Side-chain changes in a minibinder against a CGNR zinc finger protein

The target was a zinc finger CGNR domain-containing protein from Alphaproteobacteria.

Target sequence: MNRPDLCLEFVNTRYWRGQATPTETLNQPEDLAVWSAANGGPKSAKPLVRKEFGQAIELRELIHRLFDAEAQDKAPAARDLEALNHALAEAPARTTLRRERGLYGWDVDIRSGTALALLAPVLWSAGDLLAGPRLDRVRRCANPECGWLFFDDSRAGKRRWCSMQSCGNRAKAKRHYHKSREA

Starting binder sequence: SSDERLETIAYLLEMALLALKAFLKAAKAFEDADAEDNANPTEETTGKADMAEHKKFYHEKQFMRALRFYLKQ

A model of the two together, with the target as the first chain:
Amino acid sequence: MNRPDLCLEFVNTRYWRGQATPTETLNQPEDLAVWSAANGGPKSAKPLVRKEFGQAIELRELIHRLFDAEAQDKAPAARDLEALNHALAEAPARTTLRRERGLYGWDVDIRSGTALALLAPVLWSAGDLLAGPRLDRVRRCANPECGWLFFDDSRAGKRRWCSMQSCGNRAKAKRHYHKSREA
Amino acid sequence: SSDERLETIAYLLEMALLALKAFLKAAKAFEDADAEDNANPTEETTGKADMAEHKKFYHEKQFMRALRFYLKQ
């Protein structure tokens, strides 16, 4: 599980961030367990207890602040980078490879039941993306109400909208709607 | 081990089924919001339909990913 944009997928679990009331998809620990499984997280993870689920949400918002600043060509707050470094130091380290069916993946022990253990791959993704050569490819959706962060993996590097078909279509539909009313 | 693999298969199937339930709920919510918007379009109803469409797409994506991991086992 080494998707370079995994941390961006995690922050996008809260979306429409440009709205007054963003949409939250992680309302309970089971929601996070489903997200983790859908995104190649540690196998057989149990839902976090309430305190640890709250920590996971705090980590999401921390990562969002860091990458939202970078997507706008702004330096993130020093305390946010310090908090990420603290989380990386306390989370399980990337030390153990497992080979399964000819494929390699990083193994993480989640028996502690902590948010840091569950989200260690997310933290690694964040560190790799920040320290990597393509940080300038982290973009914020051009739809100002959407607010999704994405990694622009297109050849030209000029992608403006997230992967949601509706964000591009909404821009077109809004123009069409206004045109129809003028007629 | 085979016991560990069977536990992984059962876990991933359970997660895929939960993701499917979330997707079906979001798809219904979008269907309802879209119908309301088509019947009486305003900025509010269009915004609600757009938000519901994003939620439907998000949950569809999560379900398809969860299903893929289950099928790889």
């Amino acid at each position: 599980m080494n998707r370079p944009d995994l941390c961006l997928e995690f922050v996008n679990t809260r979306y429409w961030r440009g709205q007054a009331t963003p949409t939250e998809t992680l309302n309970q620990p089971e929601d996070l367990a489903v997200w983790s499984a859908a995104n190649g997280g540690p196998k057989s993870a149990k839902p976090l207890v309430r305190k640890e689920f709250g920590q996971a949400i705090e980590l999401r918002e921390l990562i969002h602040r860091l990458f939202d600043a970078e997507a706008q060509d702004k330096a993130p707050a020093a305390r946010d980078l310090e908090a990420l470094n603290h989380a990386l130091a306390e989370a399980p380290a990337r030390t153990t490879l497992r080979r399964e069916r000819g494929l390699y993946g990083w193994d993480v022990d989640i028996r502690s039941g902590t948010a840091l253990a569950l989200l260690a791959p997310v933290l690694w993704s964040a560190g790799d993306l920040l320290a990597g050569p393509r940080l300038d490819r982290v973009r914020r959706c051009a739809n100002p109400e959407c607010g999704w962060l994405f990694f622009d993996d297109s050849r030209a590097g000029k992608r403006r909208w997230c992967s949601m078909q509706s964000c591009g279509n909404r821009a077109k539909a809004k123009r069409h709607y206004h045109k129809s009313r003028e007629a | 081990s085979s016991d560990e693999r069977l536990e992984t298969i059962a876990y991933l199937l359970e997660m895929a089924l939960l993701a499917l339930k979330a997707f079906l709920k979001a798809a219904k919510a979008f269907e309802d919001a879209d119908a309301e918007d088509n019947a009486n379009p305003t900025e509010e109803t269009t915004g609600k339909a757009d938000m519901a469409e994003h939620k439907k797409f998000y949950h569809e994506k999560q379900f398809m990913r969860a299903l893929r991991f289950y099928l790889k086992q």

Nothing was measured in a laboratory, and every structure and effect described here was a computed prediction.

Mutant 1. Where G47K was made, the binder's predicted affinity climbed. Gly47, in the binder's second helix, had made no steady contact, whereas lysine formed a hydrogen bond with target Gln19 and a salt bridge with target Glu145. A long, positively charged side chain probably reached polar partners that glycine could not. The change entered the parent sequence, the best design so far and the basis for the next mutant.

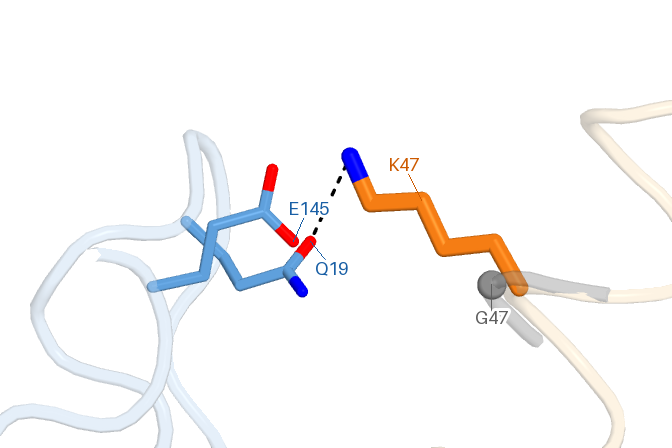
G47K beside target Gln19 and Glu145, with the old side chain gray, the new one orange and target residues blue. Throughout, dashed lines are the polar contacts of just the one model drawn; the text follows the consensus of the predictions, so the two can differ.

Mutant 2. Carrying F69E, the binder was predicted to be stronger than the parent sequence. Phe69, late in the second helix, had rested against target Ala38, Asn39 and Gly40, and glutamate retained the contacts with Ala38 and Gly40. Elsewhere, binder Tyr58 met target Trp148, while binder Gln62 left target Ala38. Glutamate gained no partner of its own, so its contacts did not explain the improvement. The change was kept.

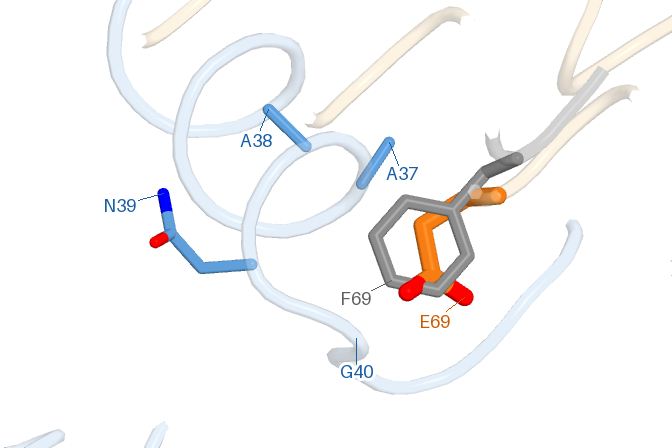
F69E beside target Ala37, Ala38, Asn39 and Gly40.

Mutant 3. With H54F introduced, the computed affinity for the target rose. His54, midway along the second helix, had touched target Tyr15, Trp16, Trp148 and Met164. Phenylalanine kept the aromatic neighbors and exchanged Met164 for target Cys162, and its nonpolar ring plausibly suited this hydrophobic pocket better than histidine did. Binder Phe30, Asp34 and Thr46 also gained contacts with target Arg175, Lys179 and Lys172, respectively. The change was carried forward.

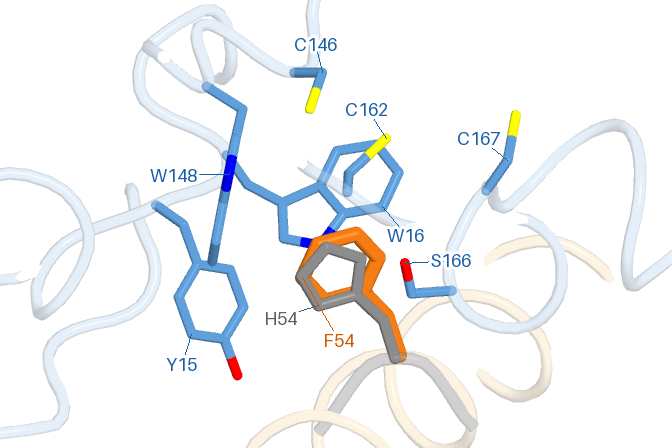
H54F among target Tyr15, Trp16, Trp148 and Cys162.

Mutant 4. Relative to the parent sequence, F54I was predicted to disfavor complex formation. Isoleucine touched target Trp16 and Met164 but lost target Tyr15, Trp148 and Cys162, and the new contacts of binder Phe30, Asp34 and Thr46 disappeared too. Hydrophobicity alone seemed insufficient, perhaps because a branched side chain could not fill the space as a flat ring did. Phe54 stayed.

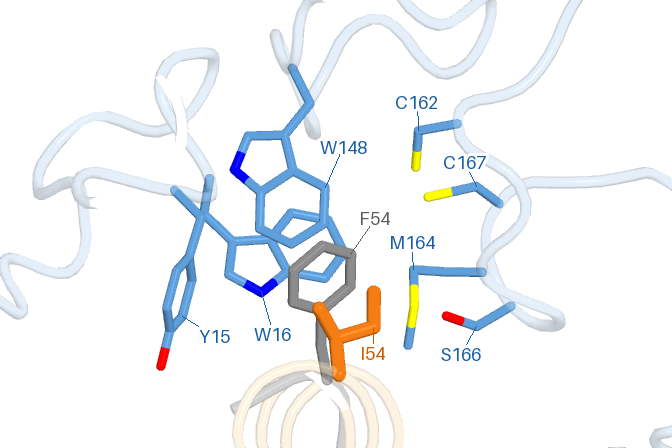
F54I among target Tyr15, Trp16, Trp148, Cys162 and Met164.

Mutant 5. The D50L mutant was expected to leave the binder far less able to bind the target. Asp50, in the second helix, had formed a salt bridge with target Arg175. With leucine, the binder could not be placed reliably, so the new contacts were unknown. Removing the arginine's negatively charged partner was a plausible cause, and the change was discarded.

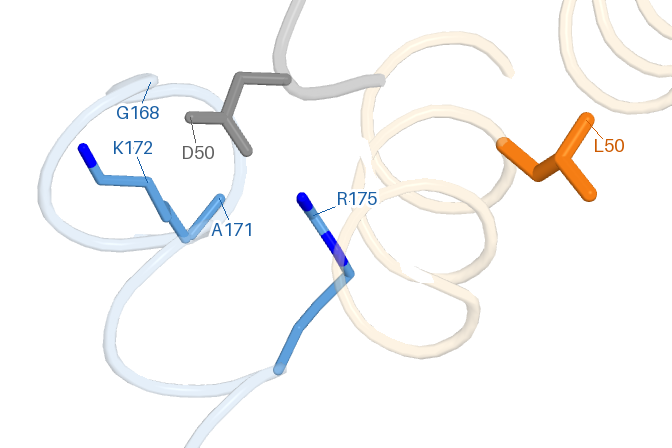
D50L laid onto the earlier design's pose, near target Ala171, Lys172 and Arg175.

Mutant 6. The pairing of K55S and F57E was classed as affinity-enhancing in the predictions. In the second helix, Lys55 had only grazed target Tyr15, whereas serine formed a hydrogen bond with it. Binder Phe57 had leaned on target Gln165. Glutamate lay against target Met164 and Gln165 and formed hydrogen bonds with the backbone of Gln165 and Ser166 and with the Ser166 side chain. Binder Glu53 and Lys61 gained contacts with the same target loop, and binder Lys47 regained its bond to target Gln19. Salt bridges from binder Asp34 to target Lys179 and from binder Lys47 to target Glu145 were lost. Better polar pairing may have helped, but neither change could be credited alone. Both were kept.

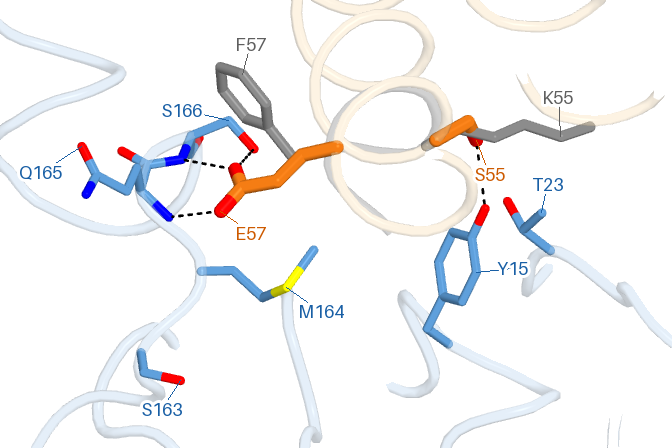
K55S and F57E with target Tyr15, Met164, Gln165 and Ser166.

Mutant 7. Where E57Q was made, predicted affinity was preserved. Glutamine gave up the bonds to target Ser166, but it still touched target Met164 and formed hydrogen bonds with the backbone of target Ser163 and Gln165. A negative charge therefore seemed unnecessary beside this loop. The parent sequence kept Glu57.

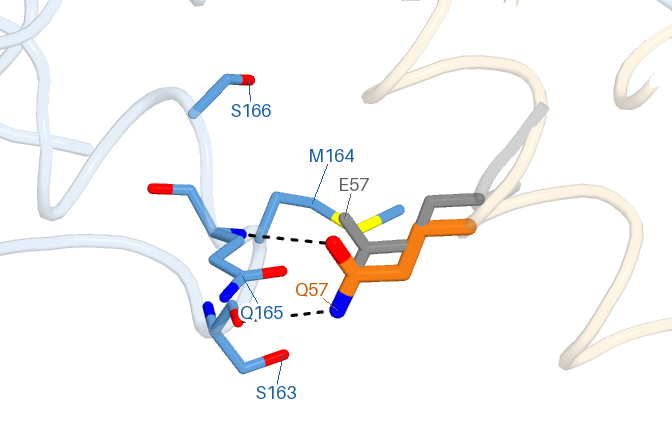
E57Q beside target Ser163, Met164, Gln165 and Ser166.

Mutant 8. Carrying R5L and R65K, the binder was predicted to bind about as well as the parent sequence. Arg5, in the first helix, had sat near the like charge of target Arg101, and leucine made no stable contact. In the second helix, Lys65 reproduced arginine's salt bridge to target Glu9, contact with Ala38 and hydrogen bond to Asn39, and it remained near target Arg3. Removing a possible repulsion at binder position 5 brought no evident benefit in this pairing, and neither change was kept.

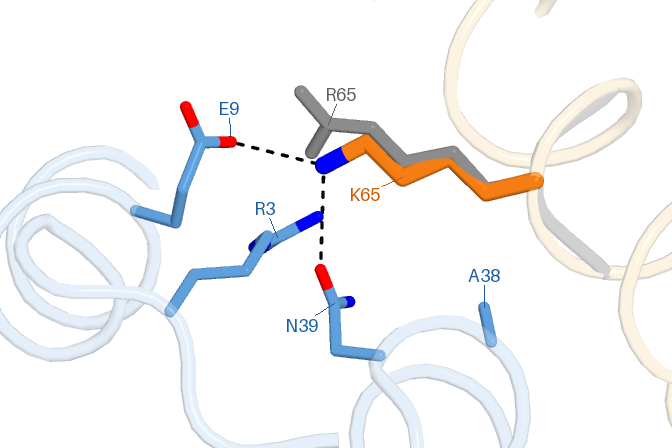
R65K with target Arg3, Glu9, Ala38 and Asn39.

Mutant 9. With D34E and E57T introduced, the computed affinity held steady. Asp34, in the first helix, had formed a salt bridge with target Arg175, and binder Glu57 had engaged the target loop from Met164 to Ser166. Neither replacement held a steady contact, although binder Lys47 switched from target Gln19 to Glu145. The lost interactions appeared to be dispensable or offset. The parent sequence stood.

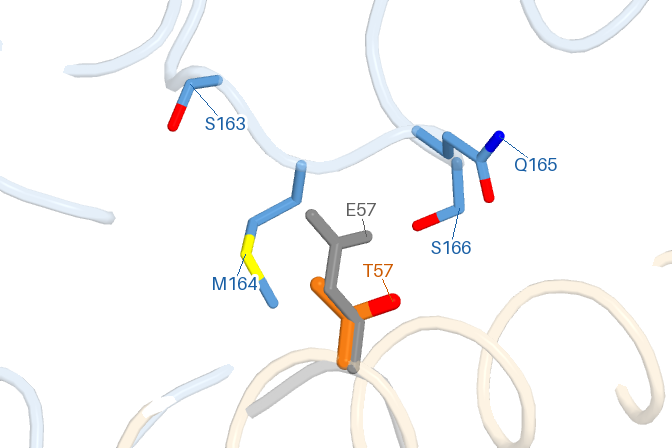
E57T beside target Ser163, Met164, Gln165 and Ser166.

Mutant 10. Relative to the parent sequence, which now included Ser55 and Glu57, F54I was predicted to disfavor complex formation strongly. Phe54 had nestled among target Tyr15, Trp16, Cys146, Trp148, Met164 and Cys167, while isoleucine reached only target Tyr15, Trp16 and Ser166. The penalty exceeded that of mutant 4, possibly because the ring had become more fully enclosed. The change was again discarded.

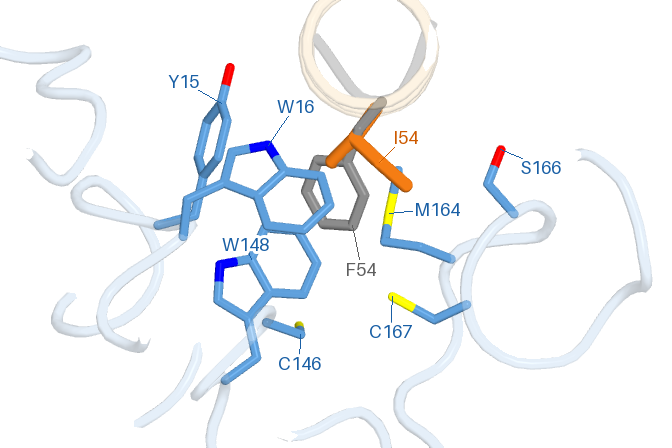
F54I among target Tyr15, Trp16, Cys146, Trp148, Met164 and Cys167.

Mutant 11. The D34W mutant was expected to leave the binder about as able to bind the target. Tryptophan lost aspartate's salt bridge to target Arg175 and found no lasting partner. That bridge may have been redundant, since binder Asp50 and Glu53 also paired with this arginine in the parent sequence. Asp34 was retained.

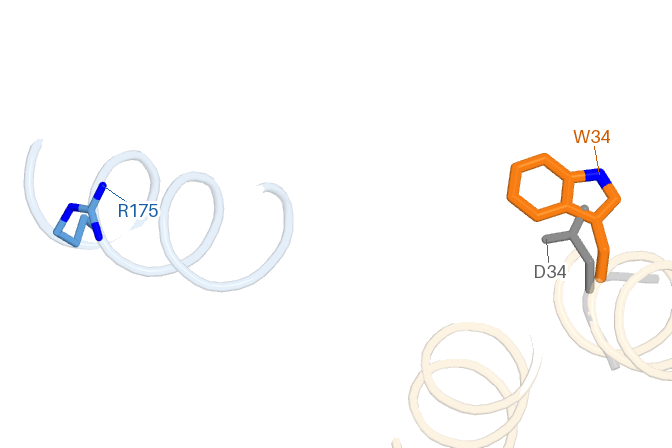
D34W near target Arg175.

Mutant 12. The combination of D37W and E57H was classed as affinity-preserving in the predictions. Asp37, in the first helix, had formed a salt bridge with target Lys179, whereas tryptophan merely brushed target His178. Binder His57 touched and hydrogen-bonded to target Gln165, without glutamate's wider network. Position 57 had now tolerated several polar replacements, suggesting that mutant 6 owed its gain to Ser55 or to the removal of Phe57 more than to glutamate itself. Neither new change was adopted.

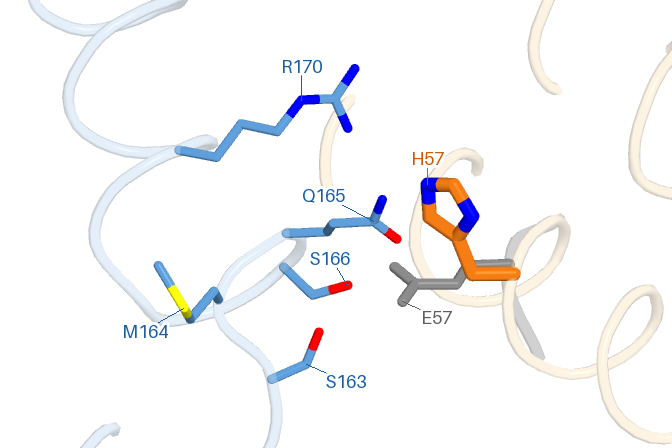
E57H beside target Met164, Gln165, Ser166 and Arg170.

Mutant 13. Where R65K was made alone, modelled affinity was essentially unchanged. Lysine again maintained the interactions with target Glu9, Ala38 and Asn39, this time without approaching target Arg3. Either positively charged side chain seemed adequate here, and Arg65 stayed.

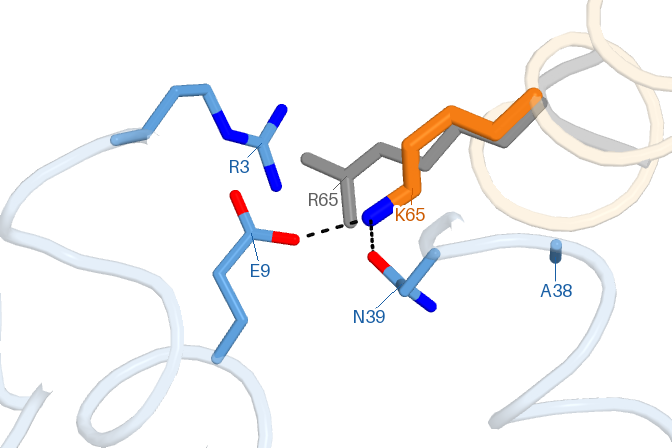
R65K near target Arg3, Glu9, Ala38 and Asn39.

Mutant 14. Carrying P41V, the binder was little different in predicted strength from the parent sequence. Pro41, in the loop between the binder's helices, had only skimmed target Lys179, and valine made no consistent contact. There was probably little to lose at this peripheral position. The change was not kept.

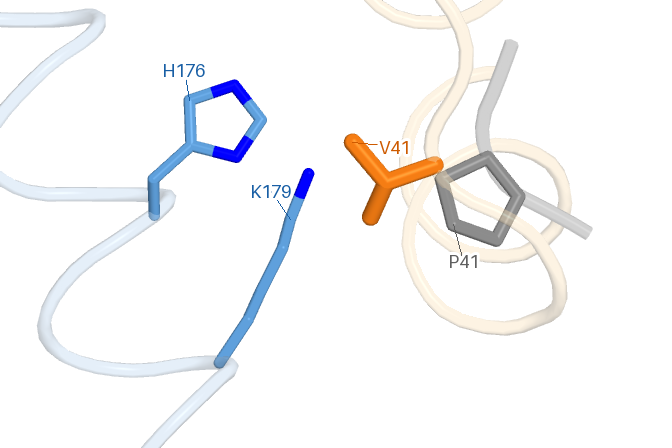
P41V near target His176 and Lys179.

Mutant 15. With A49G introduced, the computed affinity stayed level. At this position in the second helix, alanine and glycine both made only glancing contact with target Arg175, so the methyl group apparently contributed little. Ala49 remained.

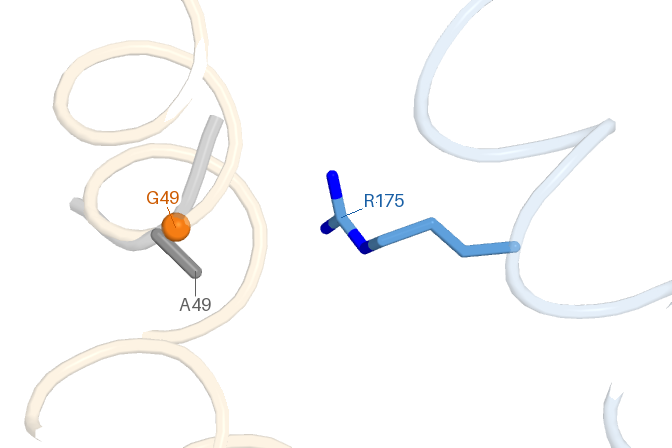
A49G near target Arg175.

Mutant 16. Relative to the parent sequence, K61Y was predicted to make complex formation far less favorable. Lys61, in the second helix, had lain against target Met164. The tyrosine mutant gave no trustworthy arrangement of the complex, so its contacts could not explain the drop. A bulky, rigid ring may have fitted poorly, or the positive charge may have mattered, since Lys61 had paired with target Glu9 in the starting design. The change was discarded.

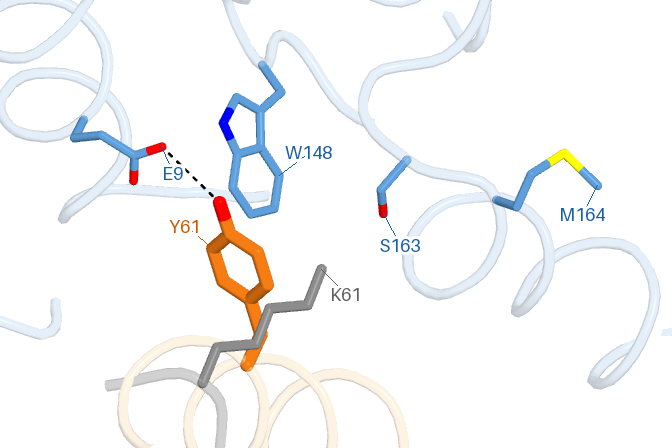
K61Y laid onto the earlier design's pose, near target Glu9, Trp148, Ser163 and Met164.

Mutant 17. The M51R mutant was expected to leave the binder much as able to bind as before. Like Met51 in the second helix, arginine rested on target Trp16 and Gln19. It added hydrogen bonds to target Gln19, Thr23 and the backbone of Thr21, while binder Lys47 lost its bond to Gln19. That loss, or the cost of drawing a charged group out of water, may have cancelled the benefit. Met51 stayed.

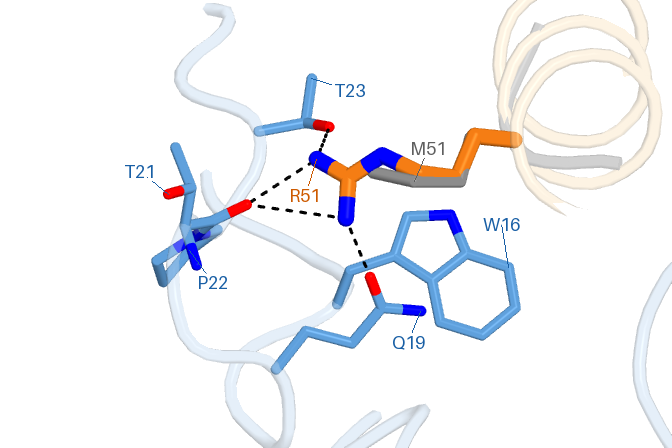
M51R among target Trp16, Gln19, Thr21 and Thr23.

The best design overall was mutant 6, which carried G47K, H54F, K55S, F57E and F69E. It was predicted to bind far better than the starting design, and its interface was modelled with confidence.

Final binder sequence: SSDERLETIAYLLEMALLALKAFLKAAKAFEDADAEDNANPTEETTKKADMAEFSKEYHEKQFMRALREYLKQ

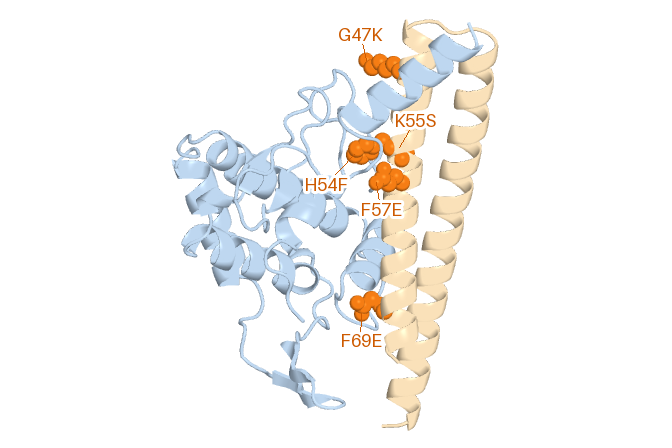
The whole final complex, with the target pale blue, the binder pale orange and the side chains that differ from the start shown as orange spheres.

Against this target, the predictions favored a binder anchored through its second helix. The clearest preferences were phenylalanine at position 54 for the pocket lined by target Tyr15, Trp16 and Trp148, aspartate at 50 opposite target Arg175, and lysine at 61 beside target Met164. They also favored lysine over glycine at 47, glutamate over phenylalanine at 69, and serine at 55 together with a polar residue at 57. Arginine and lysine served equally at 65, facing target Glu9. Binder Tyr11, Met15, Leu18 and Tyr58 supplied further packing but were never varied.

Binder positions 5, 34, 37, 41, 49 and 51 tolerated the changes tried without benefiting, even where hydrogen bonds were added. The changes to avoid, by these predictions, were a branched aliphatic residue in place of the ring at 54, a hydrophobic residue in place of the acid at 50, and a bulky aromatic in place of the lysine at 61.